# Minibinder variants against an ATP-binding protein from Betaproteobacteria

The target is an ATP-binding protein from Betaproteobacteria.

Target sequence, possibly a single domain: MNPPEFERFQGNAQDRGVLFYYAGAFSPPVIAAAADSLKTRLATEDASGPAKRKLFSTFVEMAQNILHYAADTPAADGSPPAPHGAIAVGREDDPGSTGHYWIVCRNPVDQAYVERLACKLDAVRAMSLEQIKQSYREQLRNAEHARTDTISRGAGLGLLTIARDACAPLEYSFTPTTDPSGRTTLFYVKACI

Starting minibinder: MFKAFVEFVIENALNEESKRVAEELKDKDGSIMAAFILLRPAMTEDEEEIELNKKLAERELNQ

Predicted complex (target, then binder):
């Protein structure tokens, strides 16, 4: 990265309205620090109270998903493997968009889970807001009753929370990693708020 | 860390019960898991969702 390359990168981030970006290892201390930084950054935004609330809540849900479900990435310096990913928040600059903000999350996932994760996202994307709310309440009731499977299904409640607060269907993709083993793929999700 | 989540709930919760709970916690130390549990009931006005999220939070905090 030379000075002209960095200036171009910074200009692109400003043009996209980027408010926050973190990429790296995720841990409870990292999430707490990032949440504090985002809260401070949102305090200077001219956004509505509902938008700030939804952005912060969606950030926390995405960060929690990385912490618990991202595939571990070995560190080059010999540090223990840890969940890695990226989260970014920005202003929407498209006047045709229904939302004012965007939030994105990217993390590696185990290839074995891609089909099921895609099926869950496709089902949620097909739901109306009322159906999302109903499905969320049903999953809450199920978590209350069915203790044996509930912890492993916490990701489902997170996706429904994100979808409930989004102003448009979630966008997602899976992209091959450079990992030669083929055991992981890059999962990407975007919420419009 | 925990403080940022508690302050956020006090300022933005959609129901008075979540604001009251957050006020009781604002001077205490906590974990990010406890803070996460505090956020979910605060993000709804639906009485059933508030109650269910509180029951799940109490269950998880008692482990």
């Amino acid at each position: 990265m030379n000075p002209p390359e960095f200036e171009r990168f910074q200009g692109n981030a400003q043009d996209r309205g980027v408010l926050f970006y973190y990429a790296g290892a995720f841990s409870p201390p990292v999430i707490a620090a990032a949440a504090d930084s985002l809260k401070t950054r949102l305090a200077t935004e001219d956004a509505s109270g509902p938008a700030k609330r939804k952005l912060f809540s969606t950030f926390v849900e995405m960060a929690q998903n990385i912490l618990h479900y991202a595939a571990d990435t070995p560190a080059a310096d010999g540090s223990p493997p840890a969940p890695h990913g990226a989260i970014a928040v920005g202003r929407e600059d498209d006047p045709g968009s229904t939302g004012h903000y965007w939030i994105v999350c990217r993390n590696p996932v185990d290839q074995a889970y891609v089909e099921r994760l895609a099926c869950k996202l496709d089902a949620v994307r097909a739901m109306s807001l009322e159906q999302i709310k109903q499905s969320y309440r049903e999953q809450l009731r199920n978590a209350e009753h069915a203790r044996t499977d509930t912890i492993s299904r916490g990701a489902g409640l997170g996706l429904l929370t994100i979808a409930r607060d989004a102003c448009a269907p979630l966008e997602y993709s899976f992209t091959p990693t450079t990992d030669p083993s083929g055991r992981t793929t890059l999962f990407y999700v975007k919420a419009c708020i | 860390m925990f403080k940022a989540f508690v302050e956020f709930v006090i300022e933005n919760a959609l129901n008075e019960e979540s604001k009251r709970v957050a006020e009781e916690l604002k001077d205490k130390d906590g974990s990010i898991m406890a803070a996460f549990i505090l956020l979910r009931p605060a993000m709804t006005e639906d009485e059933e969702e508030i109650e269910l999220n509180k029951k799940l939070a109490e269950r998880e905090l008692n482990q």

All structures, and every verdict on whether a change helps, harms or preserves binding, are computed rather than measured.

## Step 1: p.Phe5Ile/p.Ile32Phe

The double change p.Phe5Ile/p.Ile32Phe ranks better than the starting design and is carried forward. The start cannot be placed reliably on the target, so there are no old contacts to compare. Binder Ile5 now rests against target Phe56 and Val60, while binder Phe32 lies among target Ile31, Val60, Gln64 and Leu67. Both side chains plausibly suit this largely hydrophobic surface, but neither can be credited alone.

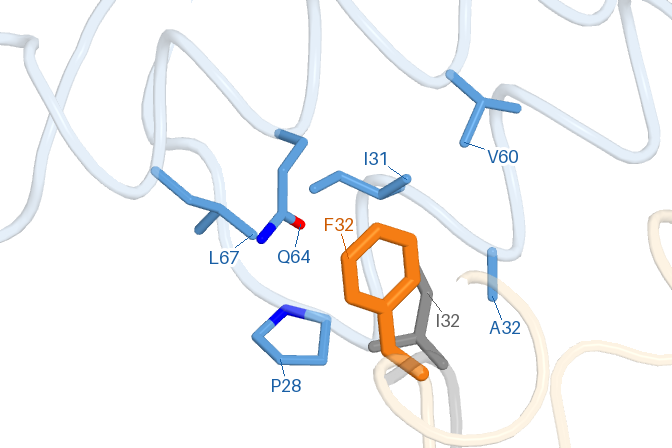
The p.Ile32Phe change near target Ile31, Val60, Gln64 and Leu67, with the old side chain gray, the new one orange and target residues blue. In every panel, a dashed line is a polar contact in that particular model; the text goes by what most predictions agree on, which may be fewer bonds.

## Step 2: p.Gly30Val

With p.Gly30Val, the design scores far above the best design so far, and the change is kept. Neither glycine nor valine at this binder loop position keeps a contact with the target, although binder Leu56 gains one with target Glu144. The contacts do not explain so large a gain. Valine may restrict a flexible loop and help position the neighboring helix.

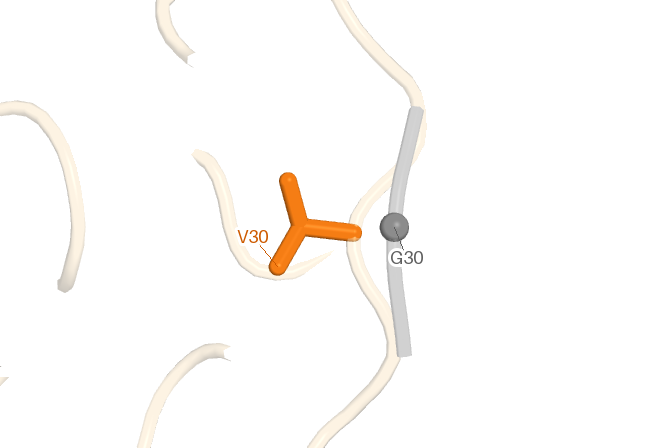
The p.Gly30Val change, with no target residue near enough to be drawn.

## Step 3: p.Met43Asp/p.Leu56Tyr

The pair p.Met43Asp/p.Leu56Tyr ranks far worse and is dropped. In a binder loop, Met43 touches target Arg53 and Ser57. Aspartate forms a salt bridge with Arg53 but loses Ser57 and brings its negative charge close to target Asp165. In binder helix 4, Tyr56 keeps leucine's contact with target Ala143 but not Glu144. Binder Glu49 and Leu52 also lose target Leu140 and Glu144, respectively. Charge repulsion, looser packing or both could be responsible.

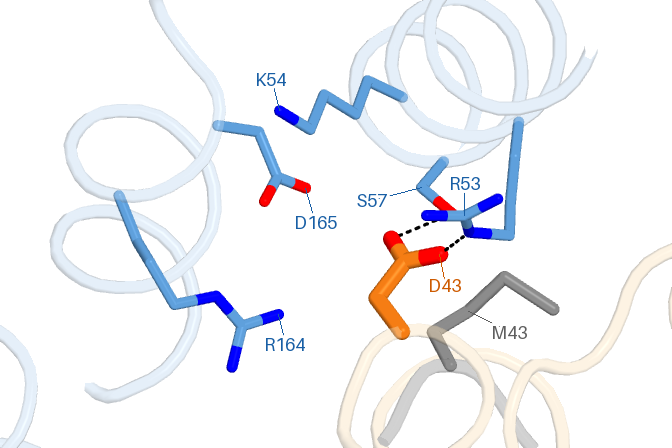
The p.Met43Asp change beside target Arg53, Ser57 and Asp165.

## Step 4: p.Leu39Ala

The p.Leu39Ala variant underperforms in silico, so leucine stays. From binder helix 3, Leu39 reaches target Val60, whereas alanine makes no lasting contact. Target Lys39 also trades its packing against binder Phe8 for binder Ala4. A methyl group is probably too short to cover this part of the hydrophobic patch.

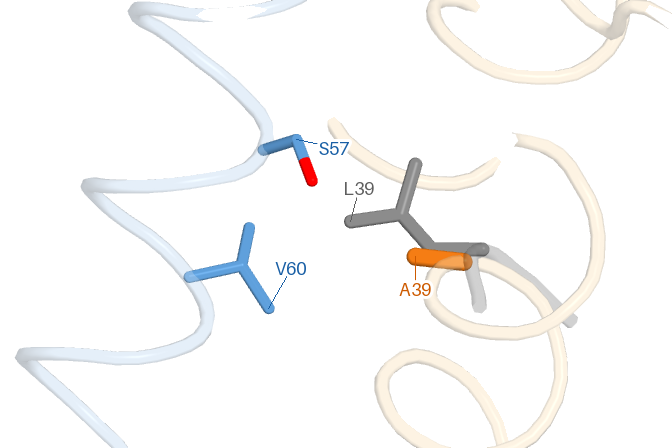
The p.Leu39Ala change opposite target Ser57 and Val60.

## Step 5: p.Leu56Phe

The change p.Leu56Phe ranks about level with the best design so far and is not adopted. Binder Leu56 touches target Ala143 and Glu144, while phenylalanine meets target Leu140 and Leu157 instead. Binder Leu52 picks up target Arg137, but binder Leu52 and Lys55 lose target Glu144, and binder Glu49 loses target Leu140. The ring's hydrophobic contacts may simply offset what helix 4 gives up.

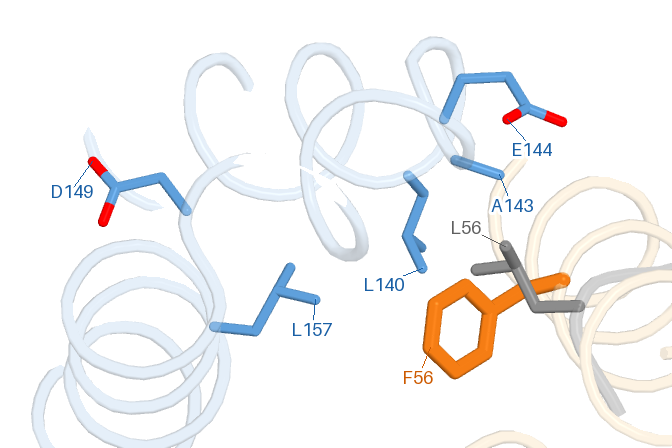
The p.Leu56Phe change among target Leu140, Ala143, Glu144 and Leu157.

## Step 6: p.Leu39Phe

Predicted affinity is essentially unchanged by p.Leu39Phe, and leucine is retained. The ring keeps leucine's contact with target Val60 and extends to target Phe56 and Ser57. Meanwhile, binder Ile5 and Phe32 lose target Val60, and binder Met43 loses target Ser57. The larger side chain seems to fit by taking over surface that its neighbors already cover.

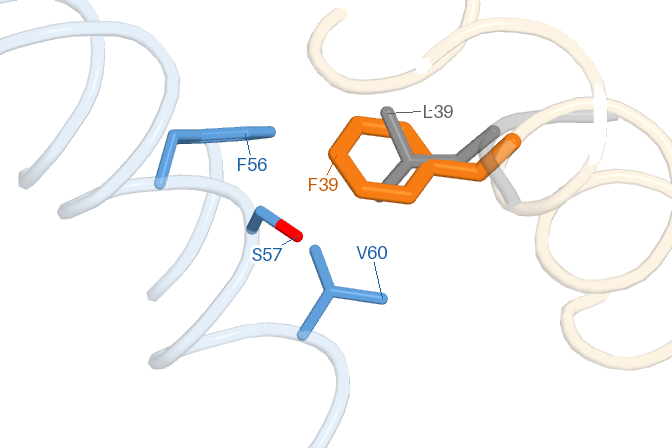
The p.Leu39Phe change with target Phe56, Ser57 and Val60.

## Step 7: p.Phe36Leu

The p.Phe36Leu variant outperforms the best design so far in silico and replaces it. In binder helix 3, Phe36 lies against target Val60, Glu61 and Gln64, of which leucine keeps only Gln64. Binder Met43 also loses target Ser57. These losses do not by themselves explain an improvement. One possibility is that the ring crowds a partly polar site where a smaller side chain sits more comfortably.

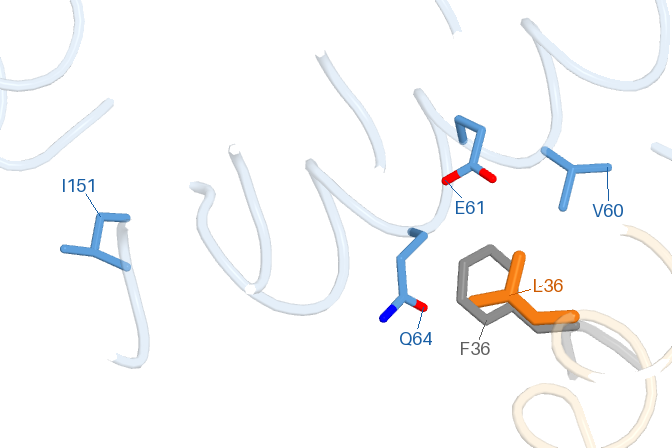
The p.Phe36Leu change near target Val60, Glu61 and Gln64.

## Step 8: p.Leu39Val

The change p.Leu39Val is expected to reduce affinity and is left out. Binder residue 39 exchanges its contact with target Val60 for one with target Ser57. Elsewhere, binder Ile5, Phe32 and Met43 gain target Ala35, Ala63 and Ser57, respectively, without making up the difference. Valine is hydrophobic, but like alanine it appears to lack the reach of leucine or phenylalanine.

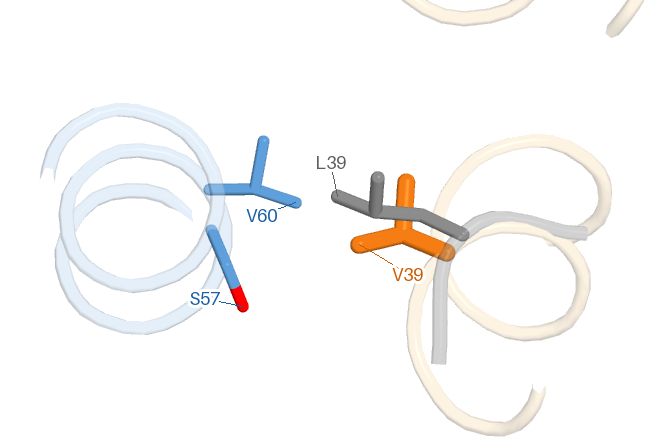
The p.Leu39Val change beside target Ser57 and Val60.

## Step 9: p.Phe2Met/p.Ala4Asp

Together, p.Phe2Met/p.Ala4Asp score below the best design so far, and neither is kept. Near the binder's N-terminus, Phe2 covers target Pro28, Ile31 and Ala32. Methionine misses Ile31, and binder Met1 loses target Ala32. In binder helix 1, Ala4 sits against target Asp36. Aspartate there adds a contact with target Lys39 but sets like charges side by side. Either that repulsion or the reduced hydrophobic cover could account for the decline.

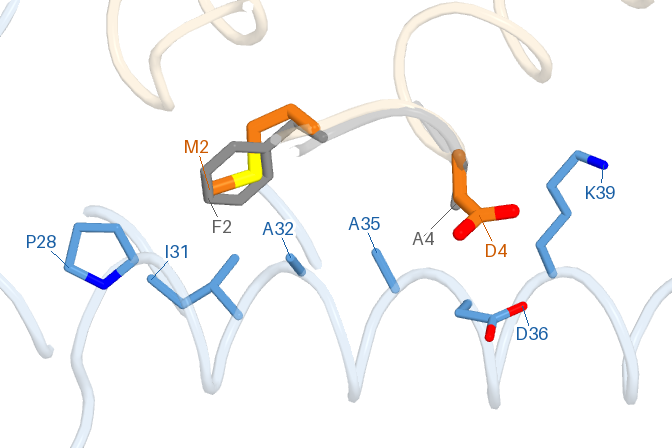
The p.Phe2Met/p.Ala4Asp changes with target Pro28, Ile31, Ala32, Asp36 and Lys39.

## Step 10: p.Leu39Ala

Made this time in a binder carrying Leu36, p.Leu39Ala ranks far worse and is discarded. Alanine again gives up target Val60, and the only gain is between binder Met43 and target Ser57. The penalty is larger than in step 4, perhaps because binder residue 36 no longer touches Val60, leaving that site more dependent on binder Leu39.

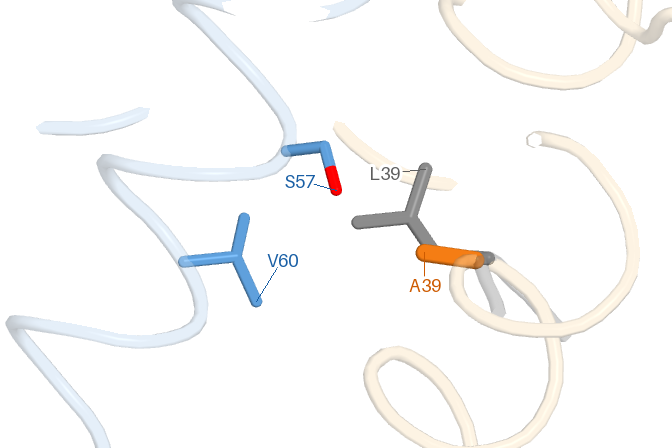
The p.Leu39Ala change near target Ser57 and Val60.

## Step 11: p.Phe8Asp

A large drop in predicted affinity follows p.Phe8Asp, so phenylalanine stays. From binder helix 1, Phe8 contacts target Lys39, Arg53 and Phe56. Aspartate still touches Lys39 and Phe56 but loses Arg53. It forms a salt bridge with target Lys39 as binder Glu7 loses its own. New contacts from binder Leu39 to target Ser57, and from binder Met43 to target Lys54 and Ser57, do not compensate. The likely cost is replacing broad nonpolar packing with a charge beside an aromatic ring, for no net gain in charge pairing.

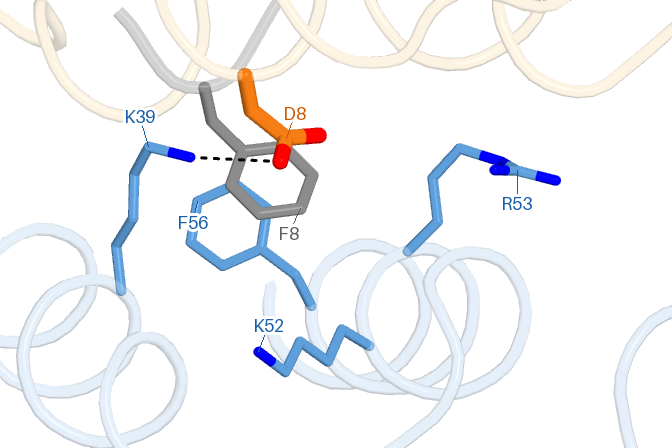
The p.Phe8Asp change among target Lys39, Arg53 and Phe56.

## Step 12: p.Phe8His

The p.Phe8His variant ranks worse and is set aside. Histidine preserves phenylalanine's contacts with target Arg53 and Phe56 but loses target Lys39, which binder Ala4 now touches. The milder penalty relative to aspartate suggests that a ring helps here, and that a larger, nonpolar one helps more.

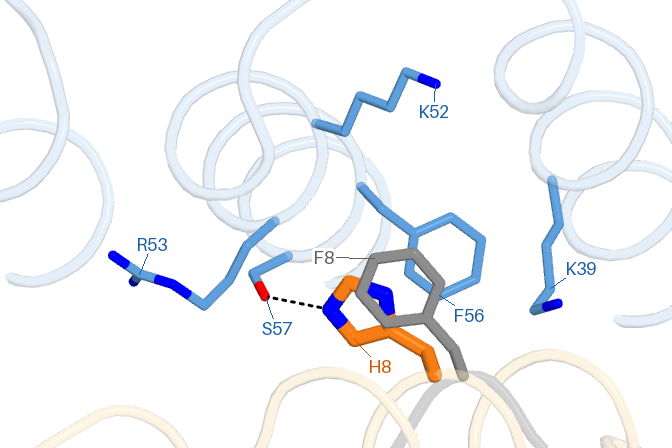
The p.Phe8His change with target Lys39, Arg53 and Phe56.

## Step 13: p.Glu49Trp

The change p.Glu49Trp is expected to enhance affinity and is carried forward. In binder helix 4, Glu49 touches target Tyr136 and Arg137 and forms a salt bridge with target Arg164. Tryptophan gives up that bridge and spreads across target Ile132, Lys133, Tyr136 and Arg164. Binder Asp46 and Glu48 shift salt bridges from target Arg137 and Arg141, respectively, to target Lys133, and binder Leu52 loses target Arg141. The broad indole probably suits the hydrophobic residues and the aliphatic stems of the basic ones, though the rearranged bridges may also contribute.

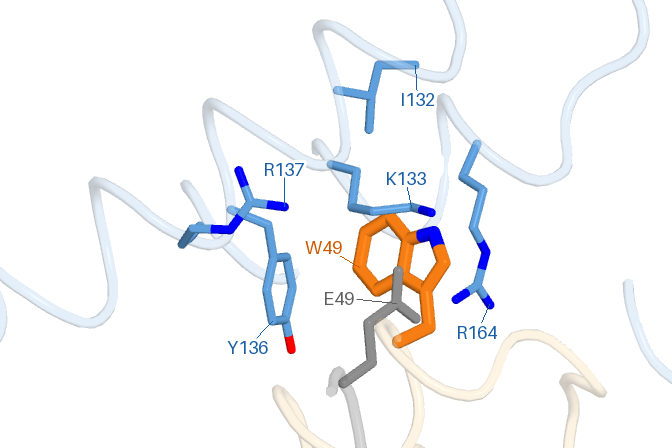
The p.Glu49Trp change against target Ile132, Lys133, Tyr136 and Arg164.

## Step 14: p.Leu52Ser

With p.Leu52Ser, the design underperforms in silico, and leucine is kept. Leu52, in binder helix 4, nestles against target Tyr136, Arg137 and Leu140, while serine only grazes the last two. Binder Glu48 loses target Lys133, and binder Leu56 loses target Leu157, although binder Asp46 and Trp49 gain packing with target Lys133 and Thr161, respectively. A small polar side chain seems to leave this part of the helix poorly seated.

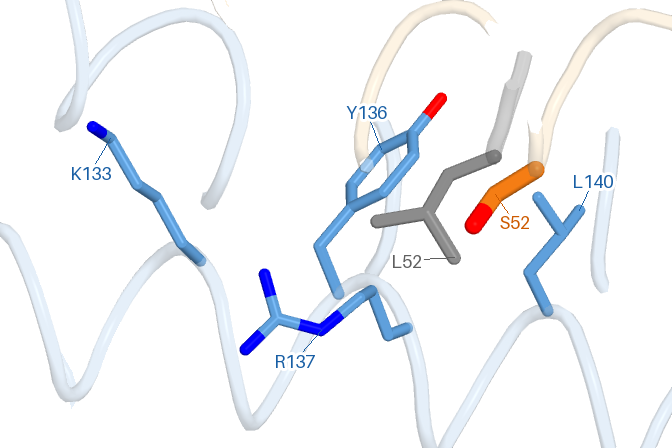
The p.Leu52Ser change beside target Tyr136, Arg137 and Leu140.

## Step 15: p.Glu45Asp

The p.Glu45Asp variant scores far below the best design so far and is dropped. Binder Glu45 lies in a loop and has no persistent target contact, yet with aspartate the binder's placement becomes uncertain. The contacts offer no explanation, though the shorter side chain might alter the loop's preferred shape.

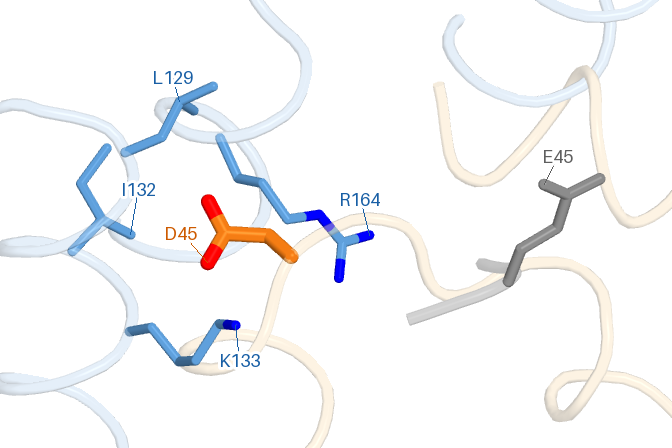
The p.Glu45Asp variant laid onto the earlier design's pose, near target Leu129, Ile132, Lys133 and Arg164.

## Step 16: p.Asp46Glu

The change p.Asp46Glu ranks far worse and is not kept. In the same binder loop, Asp46 forms a salt bridge with target Lys133. The glutamate variant yields no dependable model of the complex, so its contacts are unknown. Since the charge is preserved, side-chain length or loop geometry may be what matters.

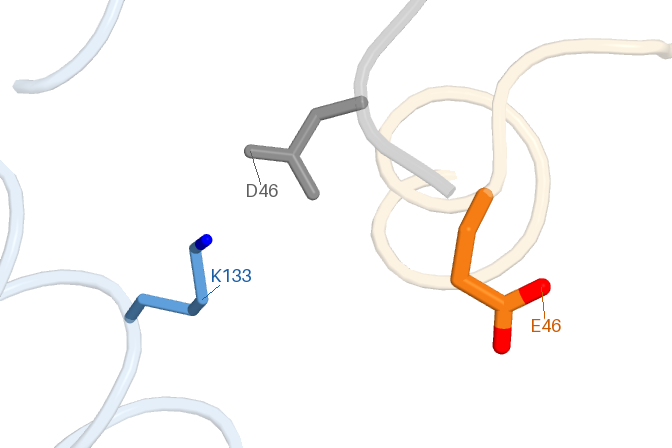
The p.Asp46Glu variant laid onto the earlier design's pose, beside target Lys133.

## The final design: p.Phe5Ile/p.Gly30Val/p.Ile32Phe/p.Phe36Leu/p.Glu49Trp

The design from step 13 is the best overall. It ranks far better than the start, and its interface is predicted with confidence.

Final sequence: MFKAIVEFVIENALNEESKRVAEELKDKDVSFMAALILLRPAMTEDEEWIELNKKLAERELNQ

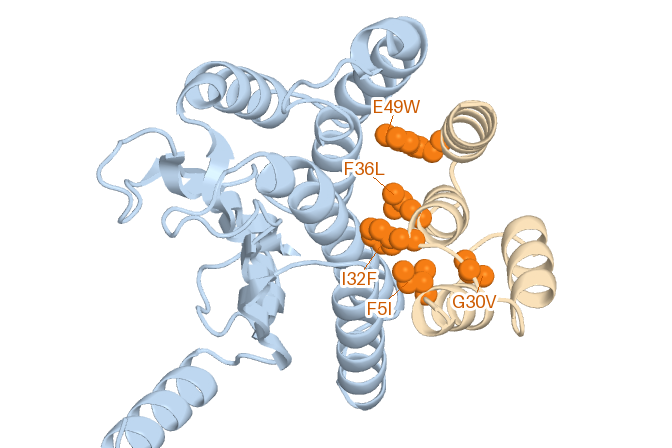
The whole final complex, with the target pale blue, the binder pale orange and side chains that differ from the start as orange spheres.

## What this target wants from a binder

The predictions favor hydrophobic cover over two target surfaces. Around target Ile31, Phe56 and Val60, it comes from binder Phe2, Ile5, Phe8, Phe32 and Leu39. Binder position 8 does best with a nonpolar ring, position 39 needs the reach of leucine or phenylalanine, and position 36 prefers leucine to phenylalanine. Around target Tyr136 and Leu140, the favored binder residues are tryptophan at 49, leucine at 52, and leucine or phenylalanine at 56.

Modelled salt bridges border these patches, joining binder Glu7 and Glu11 to target Lys39, binder Arg40 to target Glu61, binder Asp46 and Glu48 to target Lys133, and binder Glu60 to target Arg147. In the binder's loops, the predictions favor Val30, Glu45 and Asp46, even though the first two make no lasting target contact.

They disfavor short side chains at binder position 39, small or polar replacements at 8 and 52, and exchanging one acid for the other at 45 or 46. Acidic residues facing target Asp36 or Asp165 also look unfavorable, although that evidence comes only from paired changes.